Mutating a minibinder against NADH-quinone oxidoreductase subunit 9

The target is NADH-quinone oxidoreductase subunit 9 from Thermus thermophilus.

Target sequence: MTLKALAQSLGITLKYLFSKPVTVPYPDAPVALKPRFHGRHVLTRHPNGLEKCIGCSLCAAACPAYAIYVEPAENDPENPVSAGERYAKVYEINMLRCIFCGLCEEACPTGAIVLGYDFEMADYEYSDLVYGKEDMLVDVVGTKPQRREAKRTGKPVKVGYVVPYVRPELEGFKAPTEGGKR

Starting binder sequence: MNFEELEKVGKRVLEKYPDSQVAKAMLLLIRNFKRMPSDKEPKRNAREIVRYGKKKYKDIDFSEVEKFLQ

Folding the sequences together gives this model.
């Protein structure tokens, strides 16, 4: 190895040392996510407010990690929850099992379960990583730890991401955008 | 968990009702269950699928599957 080759190698390293970082300084700056990012699942609704989930269990059957549990029940005609014959009385996803593959979304016949953008789910207790329907309905902002922090501080949930646009499968979902006002 | 009974019933439903979501769910669940037969989560979902299948397909006997899903 020549002294010239060693000096050239050190020069390349020194050049990159003084370059601007290509990394995002999370959490000080938000992460720019692509519209097809696979984060926390969202249970969507029809425009009239009825849940799209009909309790068919195809998402649970398709899940390669057995992360999903569905307990269906029949709608009350006077107070329907979904547009179909049945609804999901219980809908659970174990986020420790889930690999965020999107096969549940592909298997869903009504477009009810869709992978969203919230990724900040880290938590201390196993039981807190089992998300229920009340944690994943499209009306619900953020993750369990984010909502817990918001409750503790009295401040709104603050997410650590932006997207250029919300993909259309996430009907009714609100997300910060990188290029404009929300 | 008795894969044989669940598979027999799922195939019987699919034979009579080729577009059945119940049959699709049962057969898909069986494939995954064979990979991890000690896992309890497939049994929870199987109970719910069979309960609905029994109600919807009254001409098909689910009694043996229900017995093993206890």
């Amino acid at each position: 190895m020549t002294l010239k080759a060693l000096a050239q190698s050190l020069g390349i390293t020194l050049k990159y040392l003084f370059s601007k970082p290509v990394t995002v300084p999370y959490p000080d700056a938000p992460v720019a996510l692509k519209p097809r990012f696979h984060g926390r699942h969202v249970l969507t609704r029809h425009p009239n407010g009825l849940e799209k989930c009909i309790g068919c269990s195809l998402c649970a059957a398709a899940c390669p990690a057995y992360a999903i549990y569905v307990e269906p029940a029949e709608n009350d005609p006077e107070n329907p929850v979904s547009a179909g014959e049945r609804y999901a009385k219980v809908y659970e996803i174990n986020m420790l099992r889930c690999i965020f593959c999107g096969l549940c979304e592909e298997a869903c016949p009504t477009g009810a379960i869709v992978l969203g953008y919230d990724f900040e789910m880290a938590d201390y207790e196993y039981s807190d990583l089992v998300y229920g329907k009340e944690d994943m309905l499209v009306d619900v902002v953020g993750t369990k730890p984010q909502r817990r922090e918001a409750k503790r501080t009295g401040k709104p949930v603050k997410v650590g991401y932006v997207v250029p646009y919300v993909r259309p499968e996430l009907e009714g979902f609100k997300a910060p955008t990188e290029g404009g006002k929300r | 968990m008795n894969f044989e009974e669940l598979e027999k019933v799922g195939k019987r439903v699919l034979e009579k009702y080729p577009d059945s979501q119940v049959a699709k769910a049962m057969l898909l669940l069986i494939r995954n269950f064979k990979r991890m037969p000690s896992d309890k989560e497939p049994k929870r979902n199987a109970r719910e699928i069979v309960r609905y299948g029994k109600k919807k397909y009254k001409d098909i006997d689910f009694s043996e599957v229900e017995k093993f899903l206890q």

All structures and outcomes here come from computed predictions, and none from measurements of binding.

The first candidate carries M36->T, in the loop between the binder's second and third helices, and Y52->W, in the third helix. M36 rests against target Y66, and Y52 against target R86. The pair is computed to be favorable and becomes the working design. T36 keeps the Y66 contact and adds a hydrogen bond to it from its backbone, while W52 spans target E74 and R86. Either the bond or the broader ring could account for the gain.

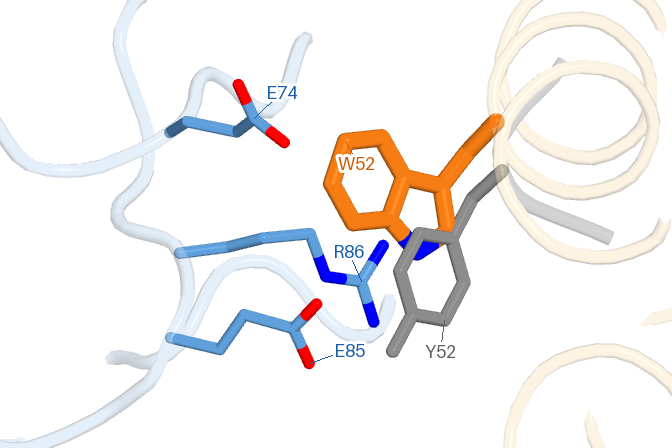
Y52->W beside target E74, E85 and R86, with the old side chain gray, the new one orange and target residues blue. Here and below, any dashes link polar atoms that lie close in one sampled model; some don't hold up in repeat predictions, and the text doesn't count them.

Three mutations in the third helix follow: P42->A, I49->V and W52->Y. On the target, P42 touches Y66, I49 touches S57, and W52 covers E74 and R86. The result is a predicted gain, and all three are kept. The binder shifts, leaving A42 without a stable contact, V49 on target L58, and Y52 among target I54, C56, L58 and P109. Binder Q21 now hydrogen-bonds to the target backbone at E106 and C108. Seating the ring in a largely nonpolar patch probably helps, but the starting tyrosine lies elsewhere, so the accompanying mutations presumably enable the move.

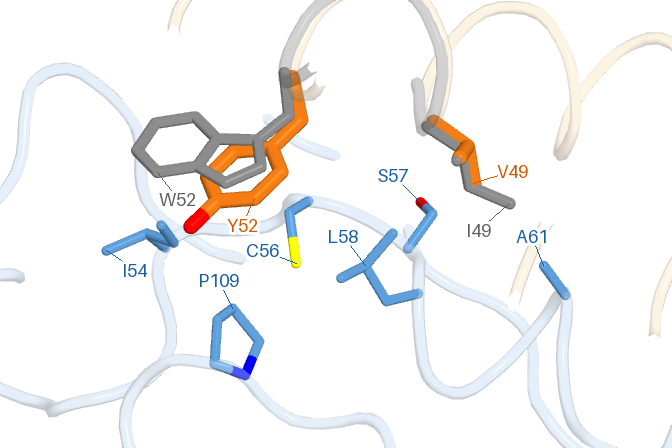
W52->Y and I49->V with target I54, C56, L58 and P109, the old binder overlaid on the new pose.

The next candidate combines V22->S, in the second helix, with R51->K, in the third. V22 grazes target L58, while R51 forms a salt bridge with target E74 and lies against the like-charged R86. The prediction is essentially unchanged, and the working design stands. In a shifted pose, S22 hydrogen-bonds to target R86 and K51 has no lasting partner. Losing an attraction and a repulsion together may cost little.

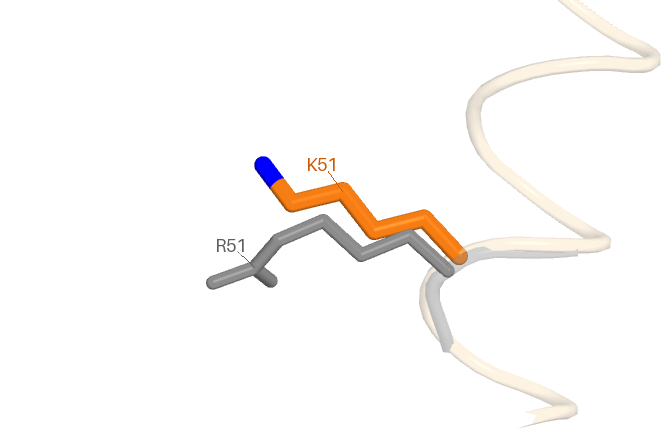
R51->K, with the old binder overlaid on the new pose and no target residue near enough to draw.

Q21->H and L29->W, both in the second helix, come with R51->I. Q21 bonds to the target backbone at E106 and C108, L29 touches target A61, and R51 pairs with target E74. This set is computed to be neutral and is not adopted. H21 preserves the backbone bonds and extends them to A107, W29 stays on A61, and I51 leaves the interface. Histidine can apparently take over the polar role of glutamine.

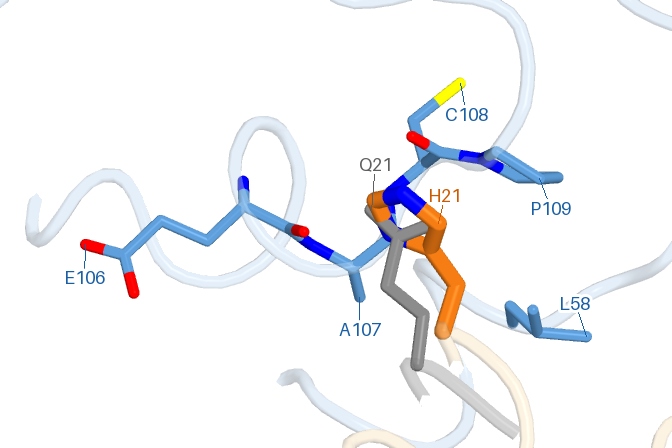
Q21->H with target L58, E106, A107, C108 and P109.

In the binder's loop, T36->M and S38->N alter two residues that lie against target Y66, with T36 also bonding to it through the backbone. A predicted gain makes this the working design. M36 retains both interactions and reaches target A65, while N38 stays on Y66. The longer side chain at 36 may cover this target loop better, although the two mutations are not tested separately.

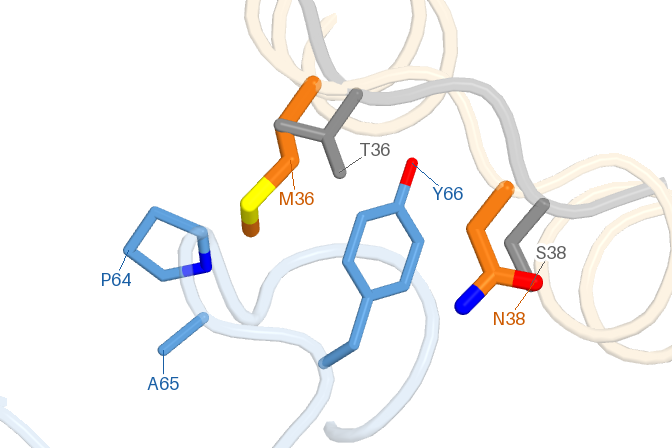
T36->M and S38->N with target P64, A65 and Y66.

L28->V changes a second-helix residue resting on target A62, and P37->M a loop residue that only brushes target Y66. The predicted loss is large, and the pair is dropped. No reliable pose emerges, so there are no contacts to explain it. Valine is shorter and less suited to a helix than leucine, and removing proline may loosen the loop; either could matter.

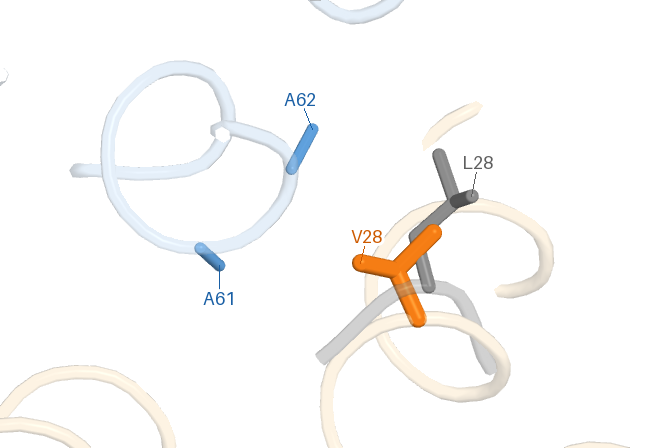
L28->V with target A61 and A62.

Another candidate joins M36->Y, N38->I and R51->W. M36 and N38 share target Y66, with M36 also on A65, and R51 meets target E74 and R86. The computed outcome is about level, leaving the working design in place. Y36 keeps only the backbone bond to Y66, I38 still touches that ring, and W51 lies on target E85 and R86. A new salt bridge from binder K24 to target E106 may offset what is given up.

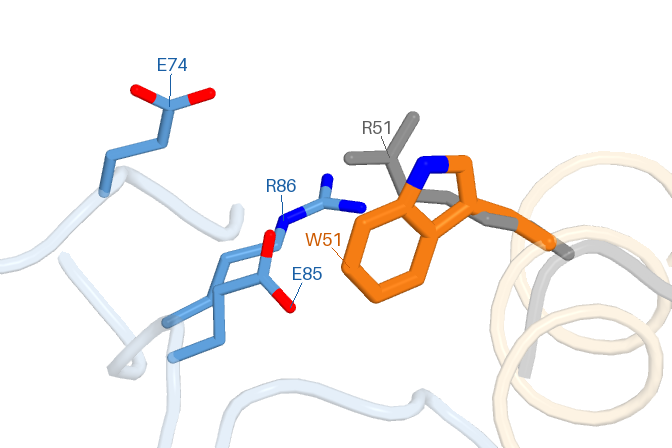
R51->W with target E74, E85 and R86.

Q21->M and A25->I, in the second helix, are tried with K55->F, in the third. Q21 bonds to the target backbone, A25 sits against target L58, and K55 forms a salt bridge with target E85. Together they are computed to be strongly unfavorable and are discarded. M21 touches target E106 and A107 without hydrogen bonds, I25 spreads over target L58, A61 and A62, and F55 finds no stable contact. Binder N32 also loses its bonds to the target backbone. Added nonpolar bulk seems a poor exchange for these polar interactions, though no one mutation can be blamed.

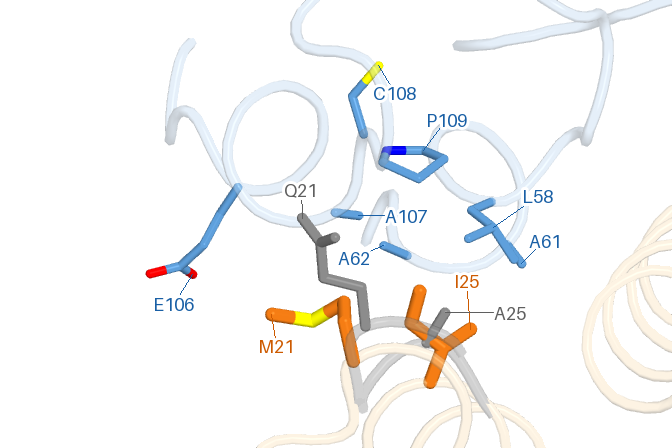
Q21->M and A25->I with target L58, A61, A62 and E106 through P109.

A25->D and R35->S both fall in the second helix, where A25 meets target L58 and R35 skims target P64. A large predicted loss follows, and neither is retained. The binder cannot be placed with confidence. Pressing a carboxylate against leucine would carry a desolvation cost, which is a plausible cause, but R35->S may contribute.

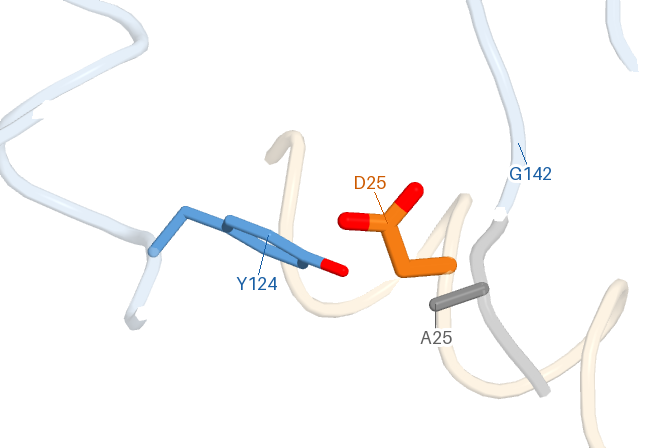
A25->D with target Y124 and G142, the old binder overlaid on the new pose.

Q21->Y is next paired with E48->R. Q21 bonds to the backbone of target E106 and C108, while E48, in the third helix, touches target S57 and P72 and forms a salt bridge with R86. This candidate is computed to be highly unfavorable and is set aside. It too lacks a dependable pose. The charge reversal could repel R86, and tyrosine may be too large to reproduce the bonding geometry of glutamine.

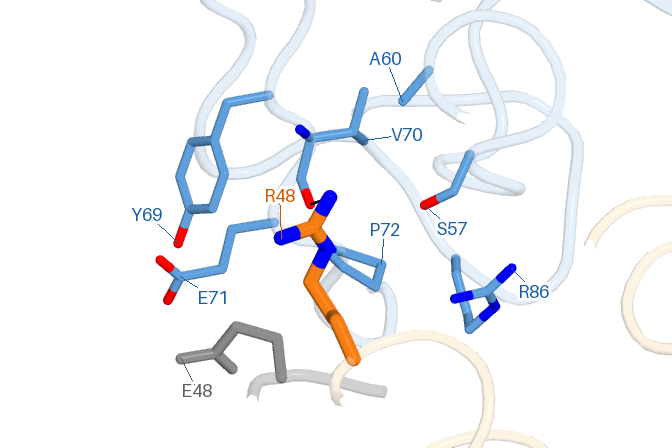
E48->R with target S57, Y69, P72 and R86 among its neighbors.

F33->Y, in the second helix, and N38->S, in the loop, both lie near target Y66, which F33 grazes and N38 contacts more fully. Neither gain nor loss is predicted, so the working design stays. Each new residue meets Y66 much as the old one does. The tolerance for serine hints that the earlier loop gain owes more to M36, although F33->Y clouds the comparison.

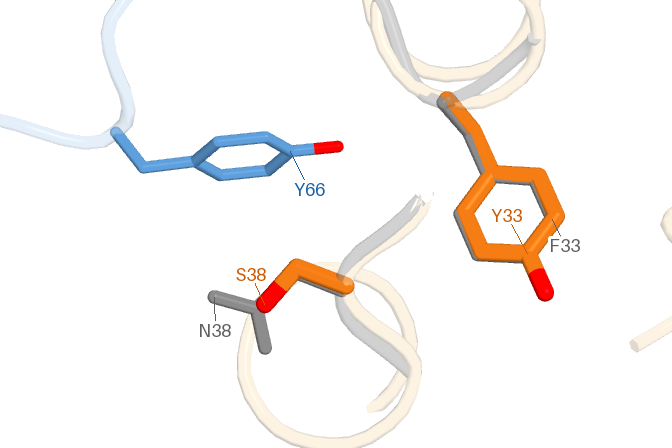
N38->S and F33->Y with target Y66.

L29->F and M36->A replace the residues lying on target A61 and on target A65 and Y66, respectively. They bring a large predicted loss and are not carried forward. F29 touches A61 and Y66, while A36 still touches Y66 but loses A65 and the backbone bond. Farther away, binder Q21 loses its bonds to the target backbone. Since tryptophan is tolerated at 29 in another combination, bulk there is an incomplete explanation, and a weaker hold by the loop may contribute.

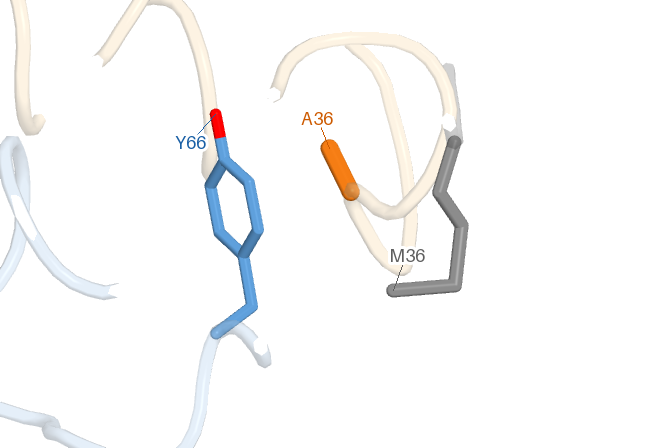
M36->A with target Y66, the old binder overlaid on the new pose.

N32->K and N38->K introduce two lysines. N32, in the second helix, hydrogen-bonds to the backbone of target A62 and C63 and touches P64, and N38 lies on target Y66. The computed effect is strongly unfavorable, and the working design is unchanged. K32 bonds to the target backbone at A60, A61 and C63 and reaches Y66, but K38 disengages and binder M36 loses its hold on Y66. The long, charged side chains may displace the loop despite the new bonds.

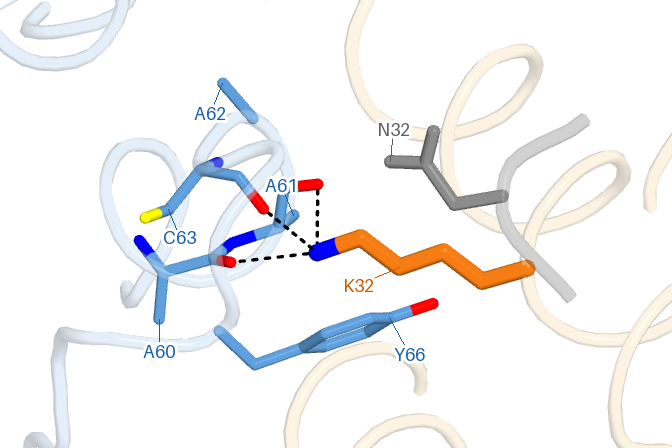
N32->K with target A60 through C63 and Y66, the old binder overlaid on the new pose.

L29->F also appears with E48->S. L29 rests on target A61, and E48 lies against target S57 and P72 while pairing with R86. The candidate is dropped after a large predicted loss. The binder takes a different pose, with F29 on target A60 and A61, and S48 touching target Y69 and bonding to the V70 backbone. Losing the salt bridge would fit both replacements of E48, but phenylalanine at 29 likewise occurs only in predicted losses, so the cause remains open.

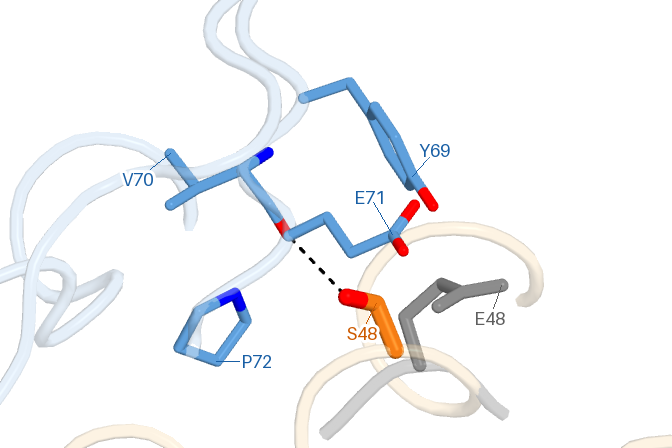
E48->S with target Y69 through P72, the old binder overlaid on the new pose.

The best design overall is the one produced by T36->M and S38->N, a large predicted gain over the start. Positions 36 and 52 have returned to their original residues, so its net mutations are S38->N, P42->A and I49->V.

Final sequence: MNFEELEKVGKRVLEKYPDSQVAKAMLLLIRNFKRMPNDKEAKRNAREVVRYGKKKYKDIDFSEVEKFLQ

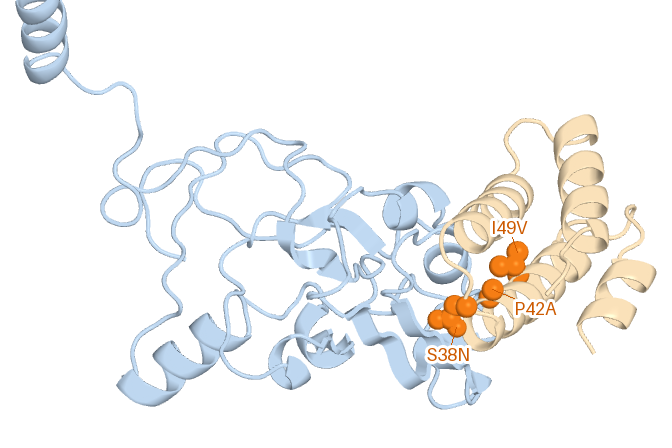
The final complex, with the target pale blue, the binder pale orange and side chains that differ from the start as orange spheres.

The predictions favor a binder that covers the target's nonpolar surface with A25, L28, L29 and V49, and seats the aromatic Y52 among target I54, C56, L58 and P109. Around this core they favor hydrogen bonds to the target backbone, from glutamine or histidine at binder position 21 and asparagine at 32. They also favor glutamate at 48 facing target R86, and a loop held against target Y66, with methionine or tyrosine at 36. Binder position 51 tolerates varied side chains, and 38 accepts asparagine, serine or isoleucine.

The changes to avoid, each seen only alongside other mutations, are methionine or tyrosine at 21, bulk or charge at 25, valine at 28, phenylalanine at 29, lysine at 32 and 38, alanine at 36, and removal of the acid at 48. R35->S, P37->M and K55->F share the same suspicion, as each accompanies a large predicted loss.